User: The target is an ACT domain-containing protein from Stella, and the sequence here may be one domain of it. The binder is a 63-residue minibinder.
Target: MQRPDSQRFDSQHLTAHRSETVSAARLPTACFSLNGRSSPGLMPRVLELFAKRDLVPSAFVARTQGADGDELSIDVQMEGMDRDLADYVARCMRQIVGVEVVLVSEKRFGVTA
Starting binder: MSKRELMKKLIKRVERLFIEAMKELGIKITPPKYRDDSGKPLLELTVERGPDGRLTLTVRKLQ

Predicted complex (target, then binder):
Amino acid sequence: MQRPDSQRFDSQHLTAHRSETVSAARLPTACFSLNGRSSPGLMPRVLELFAKRDLVPSAFVARTQGADGDELSIDVQMEGMDRDLADYVARCMRQIVGVEVVLVSEKRFGVTA
Amino acid sequence: MSKRELMKKLIKRVERLFIEAMKELGIKITPPKYRDDSGKPLLELTVERGPDGRLTLTVRKLQ
């Protein structure tokens, strides 16, 4: 009677008690900053680079810029994307018609295993 | 819903909302959140026109 044997029946409870420390916070976040001509097709083409890889950006922010609003600034964050993939995606972004500048960098959250 | 299906829906909506916002007059568009099969919200899409007339479209991954 010393222990509740019902824990064997609830393996999900055992897993839940094992605090999950593996998280996306330990992986780098790829950060893309691009500028290009404002057009309705620019954002879809950028997003498709992630969609075809079954990736959902962690953040995507687009802003119109320029005196006539004819430029578009897009910032994308993708958690858990390694540097080689991020560089490849940035190269793909530079091939999109209307894109003029693409910068790629890496952001870390300061928690490391 | 698969991540690819989610992204396809998002891409179509982004294009349409941007076109609508570019034609509009300082409108704030309140998009529905994208949800998984259990109804949990996954993505939030917003389009706003700021006081300077510039449009900002934001897609944010939700918990």
What kind of protein is this, and where does the binder sit?

Reply: ACT domains are small folds that often serve as regulatory modules, many of them sensing amino acids. The site combines a target helix (M43 to K52), the loop after it (D54 to P57) and a strand (S58 to Q65), with L72 nearby. The binder lays its first helix against the target's helix and loop: K3, R4, M7, I11, V14, E15, F18 and I19 all make contacts there. Its third strand, L55 to K61, pairs with the target's strand through backbone hydrogen bonds, and L43 on its second strand reaches V56 in the target's loop. Everything said here about binding is read from computed structures; nobody has measured any of it.

User: Take this starting binder as the reference. Could you give me your verdict on L55P: a help, a hindrance, or neither?

Reply: L55 sits on the binder's third strand, where its backbone hydrogen-bonds with the target's T64 and its side chain packs against the same residue. The prediction is a hindrance, and a large one. The model finds no placement it trusts, so there are no new contacts to read. A likely reason is that proline fits poorly into a paired strand. The reference is unchanged.

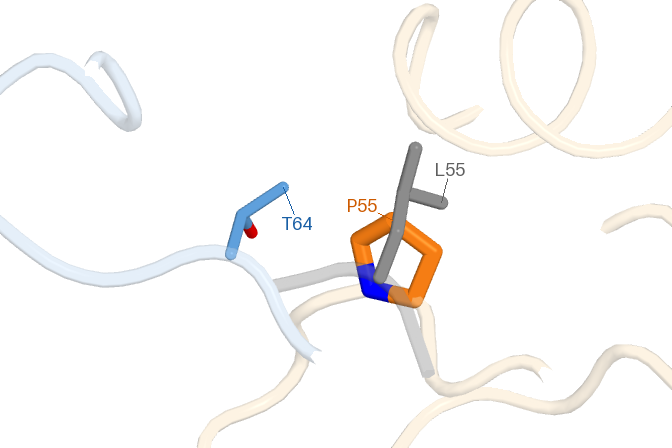
L55P on the binder's third strand, with the old side chain in gray, the new one in orange and the target's T64 in blue. Each close-up shows one of several predicted models, with close polar atoms joined by dashes; the text follows the consensus of the predictions, so the two can differ.

User: Describe the binding consequence of K61A.

Reply: K61 is near the end of the same strand, sharing backbone hydrogen bonds with the target's S58 and lying against it. The predicted consequence is decline, and a steep one. The docked arrangement is no longer reliable. Alanine is much shorter and uncharged, so lost side-chain coverage at this edge probably matters. The starting binder remains the reference.

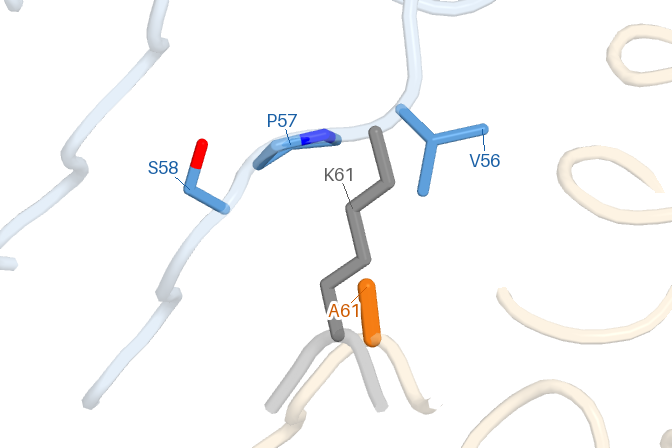
K61A on the binder, shown with the target's V56, P57 and S58.

User: How is binding affected by F18L together with R54K?

Reply: F18, on the binder's helix, packs against the target's M43, T64 and L72. R54, on the third strand, only grazes T64 and Q65. Binding is affected negatively, by a wide margin in the prediction, and the complex has no dependable pose. Leucine lacks the flat aromatic ring of phenylalanine, which may leave the M43 and L72 surface less well covered, but the pair can't be separated here. The reference stays.

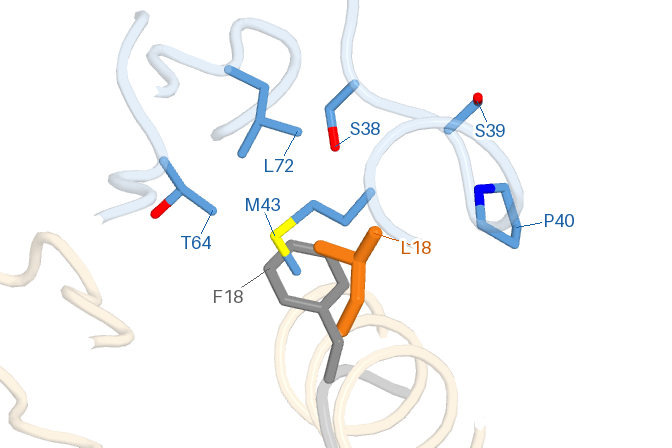
F18L on the binder, with the target's S38, S39, P40, M43, T64 and L72.

User: What is the expected outcome of I11S with L55R, relative to the reference?

Reply: I11 is a helix residue resting on the target's P44, L47 and E48, while L55 holds T64 through its backbone and side chain. The pair is likely impaired relative to the reference, and severely. The model can't place this variant with confidence. Serine is small and polar where isoleucine was greasy, and arginine brings charge to a position that held an oily side chain; either could contribute. The reference is kept.

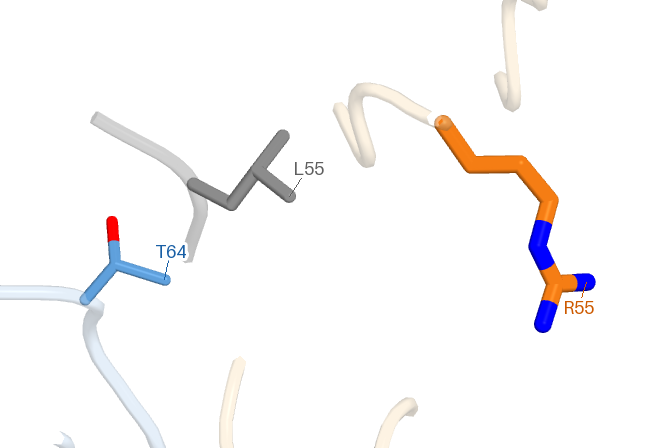
L55R on the binder, the variant laid onto the earlier design's pose, with the target's T64.

User: Does the design with F18L and L55R hold on to the target more tightly?

Reply: These substitutions touch the helix contact with the target's M43, T64 and L72 and the strand contact with T64. Seemingly not; its predicted grip loosens greatly, and no trustworthy interface remains. Both positions lose a side chain that suited an oily, close-packed contact, which may be the trouble, though neither can be blamed alone. The reference does not move.

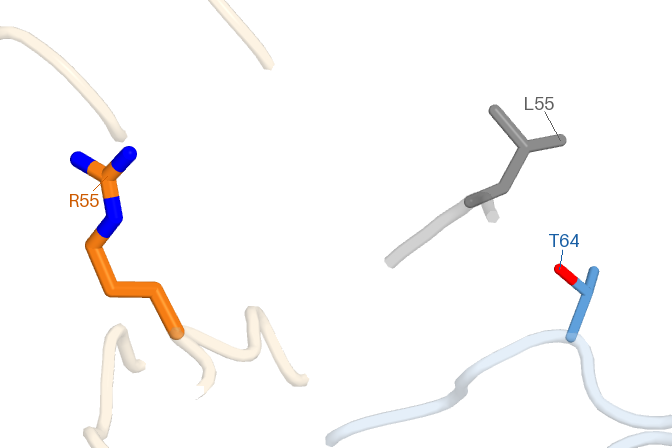
L55R on the binder, the variant laid onto the earlier design's pose, beside the target's T64.

User: Does V14L strengthen or weaken the complex?

Reply: V14 faces the target's helix, packing on M43 and L47. The prediction is that V14L weakens the complex, by a lot, and the pose becomes uncertain. Since leucine is just as oily but larger, the likeliest explanation is that there is little spare room between the two helices. This substitution was alone, so the drop belongs to it. The reference stays as it was.

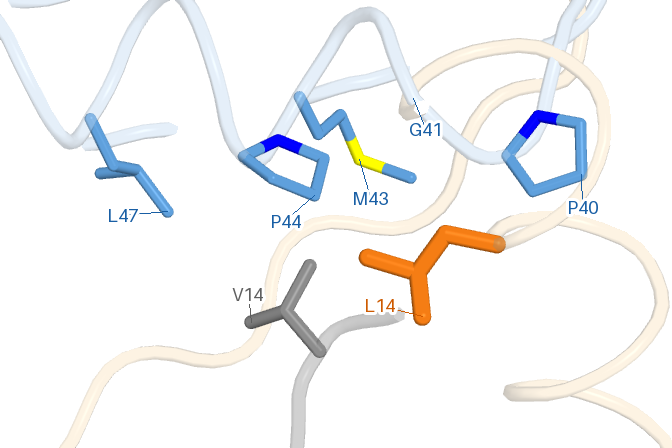
V14L on the binder, the variant laid onto the earlier design's pose, with the target's P40, G41, M43, P44 and L47.

User: And your verdict on R4D with T56V: help, hindrance, or neither?

Reply: R4, near the start of the binder's helix, forms a salt bridge with the target's D54, and its side chain hydrogen-bonds to the backbone of K52. T56, on the third strand, packs on R63. The pair is a hindrance by prediction, again a large one, with no interface the model stands behind. Aspartate puts a negative charge near the target's negative D54, so repulsion is a plausible cause; the share due to T56V is unknown. The reference holds.

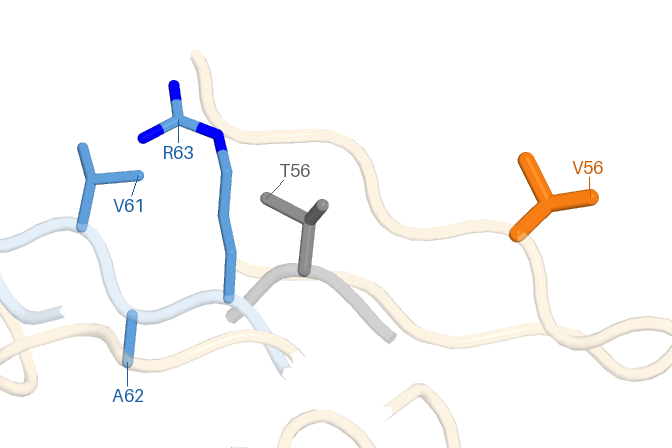
T56V on the binder, the variant laid onto the earlier design's pose, with the target's V61, A62 and R63.

User: What does L43K with T58F do to binding?

Reply: L43, on the binder's second strand, packs on the target's V56. T58, on the third, has only slight contact with F60 and V61. The word is decline, and the predicted drop is large, with the binder's position left unresolved. A charged lysine is a poor match for oily V56, which may explain part of it, but T58F came along too. The reference is still the starting binder.

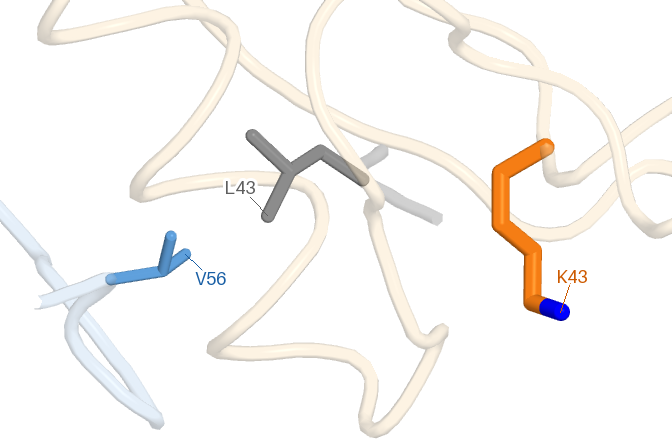
L43K on the binder, the variant laid onto the earlier design's pose, facing the target's V56.

User: How is binding affected by F18V?

Reply: This is the helix residue on the target's M43, T64 and L72 again, now changed by itself. The effect is negative and large in the prediction, and the complex loses its defined pose. Valine is smaller and has no ring, so it probably fills this patch too thinly. The reference carries on unaltered.

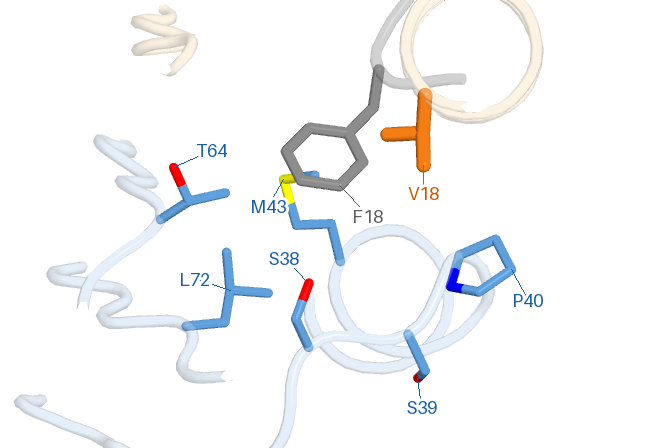
F18V on the binder, with the target's S38, S39, P40, M43, T64 and L72.

User: What about F18W, relative to the reference?

Reply: The same F18 contacts are at stake, this time with a bigger aromatic side chain. F18W is likely improved relative to the reference, and by a large margin. W18 still packs on the target's M43, T64 and L72, while R4 gives up its salt bridge with D54. The listed contacts don't account for the gain; tryptophan's larger aromatic surface is a reasonable guess. F18W is carried forward, and the binder with W18 is the new reference.

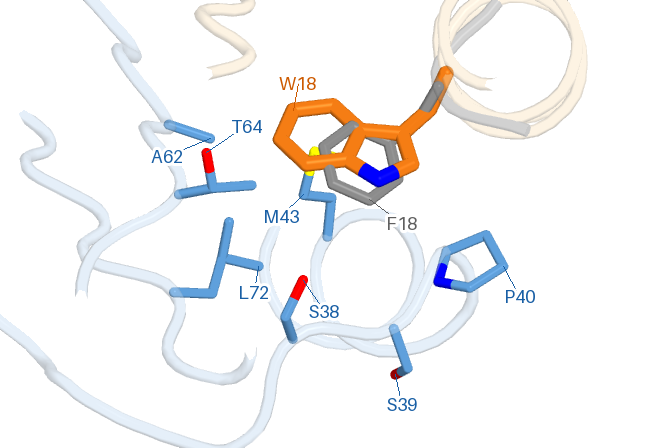
F18W on the binder, with the target's S38, S39, P40, M43, A62, T64 and L72.

User: From that reference, does M7L with W18F hold on more tightly?

Reply: M7, on the helix, packs on the target's L47, A51, V56 and P57, and W18 covers M43, T64 and L72. Seemingly not; the predicted grip loosens greatly. L7 keeps A51 and V56 but loses L47 and P57. F18 touches the same residues as W18 did, and K61 now also reaches V56. Going back to the smaller ring may well cost binding, and the shorter reach of leucine may add to it. The W18 binder stays the reference.

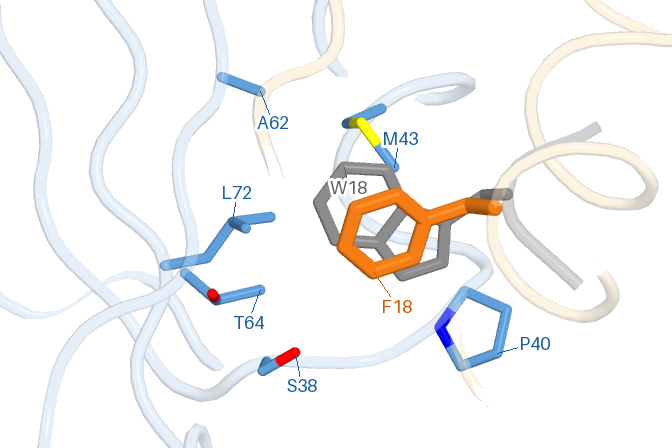
W18F on the binder, with the target's S38, P40, M43, A62, T64 and L72.

User: Does L57I with V59A strengthen or weaken the complex?

Reply: Both lie on the third strand. L57 packs on the target's M43 and F60 and pairs with A62 through the backbone; V59 packs on F60 and pairs with it. The prediction is that the substitutions weaken the complex, badly, leaving no settled pose. Alanine offers F60 much less oily surface, which may be one cause, but L57I is not isolated. The reference is unchanged.

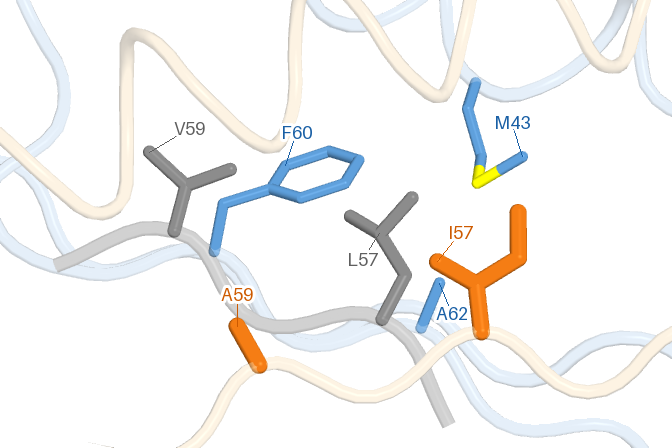
L57I and V59A on the binder, the variant laid onto the earlier design's pose, with the target's M43, F60 and A62.

User: What is your verdict on R4N with V59I?

Reply: In the current reference, R4 keeps only a hydrogen bond from its backbone to the target's D54, and V59 packs on and pairs with F60. The pair is a help, with a plain predicted improvement. N4 retains the backbone bond, and its side chain adds a hydrogen bond to the backbone of A51. I59 keeps F60 and extends onto L47, while K3 gains a backbone hydrogen bond to D54. Isoleucine's extra oily bulk probably suits L47 and F60, though the credit can't be divided. Both are carried forward, so the reference now has N4, W18 and I59.

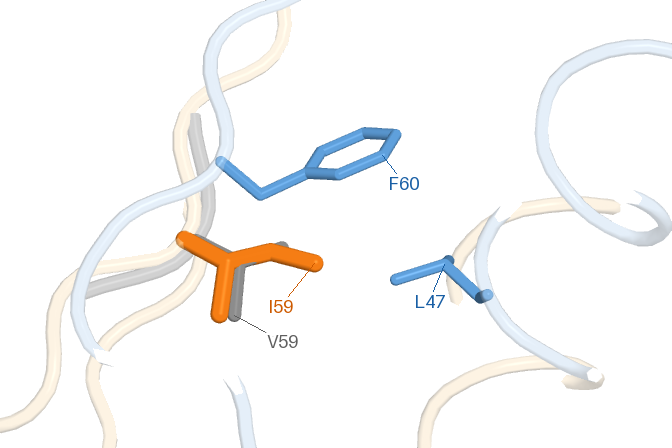
V59I on the binder, with the target's L47 and F60.

User: A verdict on L55I with L57M?

Reply: L55 packs on and pairs with the target's T64; L57 packs on M43 and F60 and pairs with A62. The predicted consequence is none: the design ranks about level. I55 keeps its contacts, and M57 keeps M43 and the pairing but drops F60. Around the helix, V14 gains P44, I19 gains P40, and E15 trades P44 for P40. All the side chains involved in the swap are oily, which may be why little changes. The reference remains in place.

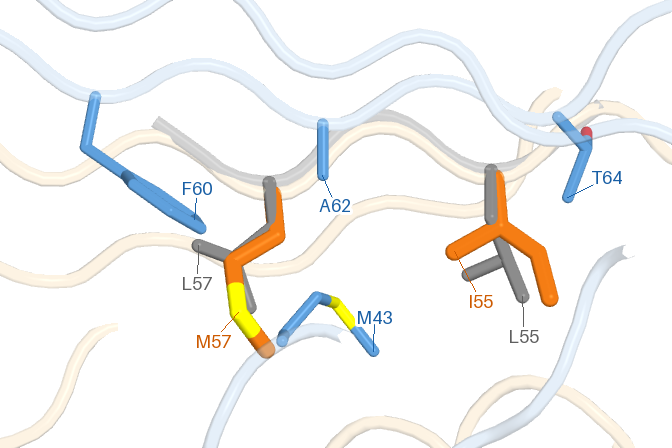
L55I and L57M on the binder, with the target's M43, F60, A62 and T64.

User: How is binding affected by R54S with I59F?

Reply: In the reference, the R54 side chain hydrogen-bonds to the backbone of the target's T64, and I59 packs on L47 and F60. Binding is affected negatively, a clear but not drastic predicted loss. S54 merely brushes T64. F59 keeps its old contacts and adds P57, and K61 picks up V56 and P57, but L43 lets go of V56. The lost R54 bond is a plausible cause, though I59F may share it. The reference stands.

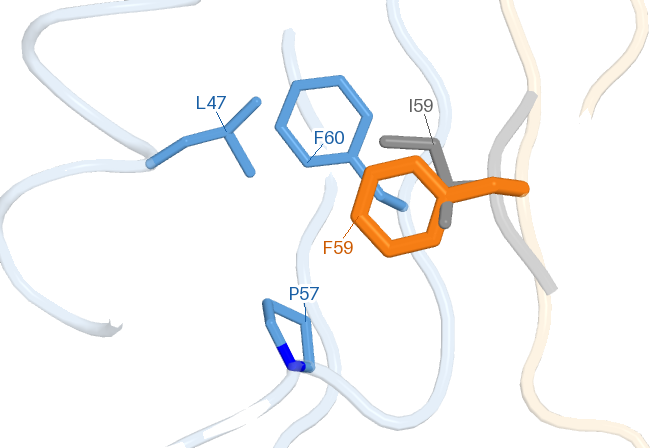
I59F on the binder, with the target's L47, P57 and F60.

User: And K3V with R60Q, relative to the reference?

Reply: K3, at the start of the helix, packs on the target's D54 and V56 and has a backbone hydrogen bond to D54. R60 hardly meets S58. The pair is likely impaired, to a plain degree. V3 packs on D54 and L55, without the bond or V56, and M7 loses L47. Q60 gains a side-chain hydrogen bond to the backbone of S58, evidently not enough to compensate. Losing a positive charge beside D54 may hurt. The reference is kept.

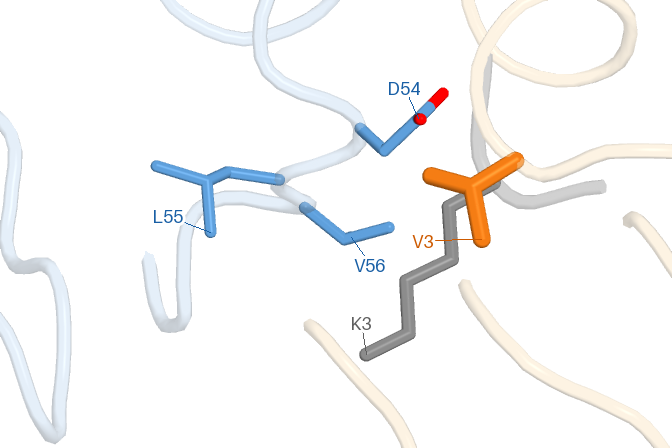
K3V on the binder, with the target's D54, L55 and V56.

User: Does I11Q hold on more tightly?

Reply: I11 packs on the target's P44, L47 and E48. Seemingly not; the predicted grip loosens greatly. Yet Q11 still packs on all of those and adds side-chain hydrogen bonds to E48 and to the backbone of P44. Elsewhere, K3 loses its bond to D54, and E15 shifts from P44 to P40, which I19 now also touches. Placing a polar group in a largely oily contact may cost more than the new bonds return. The reference does not change.

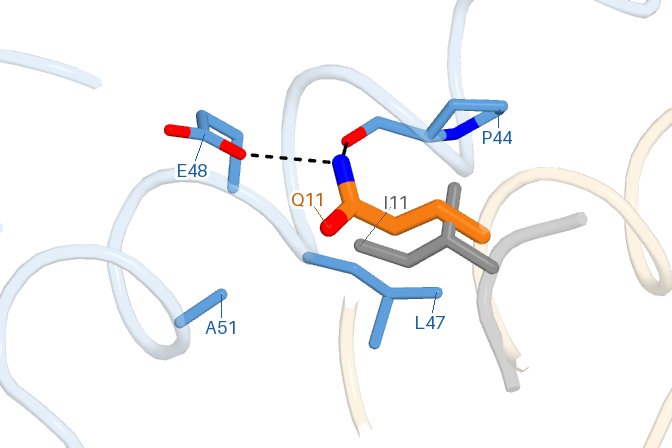
I11Q on the binder, with the target's P44, L47, E48 and A51.

User: Does T56S strengthen or weaken the complex?

Reply: T56 has light contact with the target's V61, A62 and R63. The substitution does neither, as predicted. S56 still skims A62 and R63 but misses V61. Serine is small and polar like threonine, and the contact was marginal to begin with, so a minor effect makes sense. The reference stays.

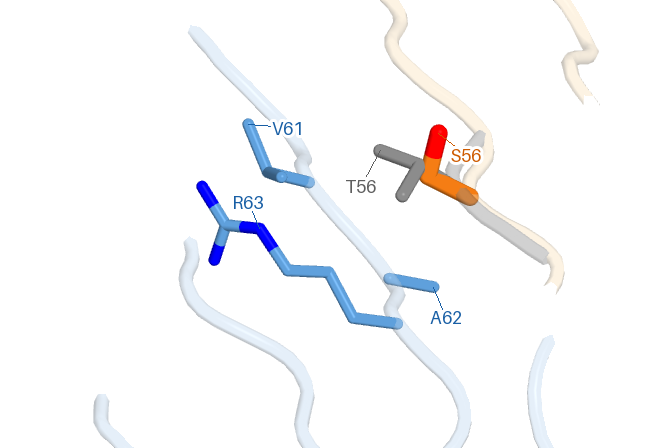
T56S on the binder, with the target's V61, A62 and R63.

User: Your verdict on L57F with K61Y?

Reply: L57 packs on the target's M43 and F60 and pairs with A62; K61 packs on and pairs with S58. The pair is a hindrance, and the predicted loss is large. F57 keeps M43 and the pairing but loses F60. Y61 touches V56 and S58 without the backbone bonds, K3 drops its bond to D54, and W18 shifts onto S38 and S39. The bulkier rings may disturb the fit along the strand, but the two effects can't be told apart. The reference is retained.

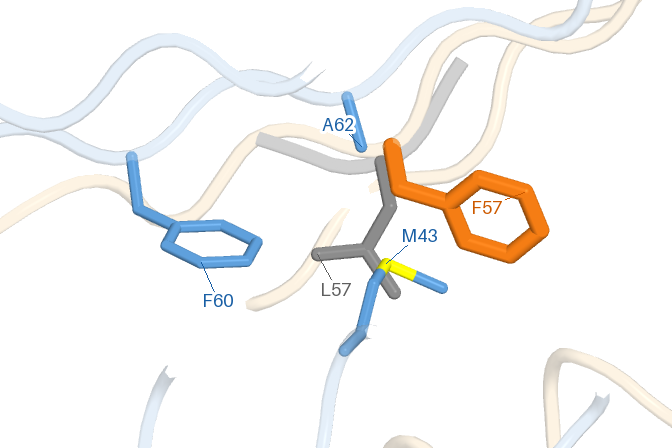
L57F on the binder, with the target's M43, F60 and A62.

User: Which design is best overall, then?

Reply: The reference carrying R4N, F18W and V59I. It is predicted to be far better than the starting binder, and its modelled interface is confident.
Final binder: MSKNELMKKLIKRVERLWIEAMKELGIKITPPKYRDDSGKPLLELTVERGPDGRLTLTIRKLQ

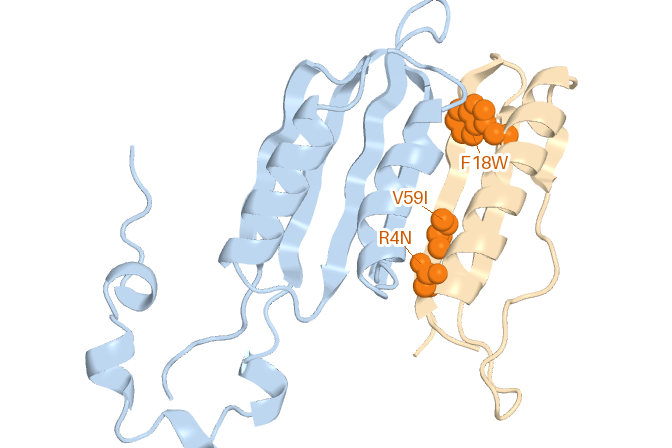
The whole final complex, with the target in pale blue, the binder in pale orange, and the side chains that differ from the start as orange spheres.

User: So what does this target want from a binder?

Reply: The predictions favor an oily helix face with a close fit. Position 18 carries much of it: a large aromatic, best as tryptophan, over the target's M43, T64 and L72, since phenylalanine, leucine and valine all appear in weaker designs. Position 11 should stay oily against P44 and L47; glutamine fails there even with added hydrogen bonds. Position 14 favors valine over the larger leucine. Methionine at 7 looks worth keeping, though leucine was judged only alongside W18F.

At the helix start, near the target's D54, the predictions favor lysine at 3 and asparagine at 4, and caution against a negative charge at 4. Each of these rests on paired substitutions.

On the third strand, backbone pairing with the target's S58 to T64 needs protecting. Position 55 suits leucine, tolerates isoleucine, and should avoid proline and probably arginine. Position 57 suits leucine or methionine; isoleucine and phenylalanine appear only in losing pairs. Isoleucine at 59 belongs to the best design, while alanine and phenylalanine there came with losses. Lysine at 61 is favored over alanine, and probably over tyrosine. Arginine at 54 is worth keeping for its bond to T64, and leucine at 43 for V56, again with doubt from paired substitutions. Position 56 matters less, at least between threonine and serine.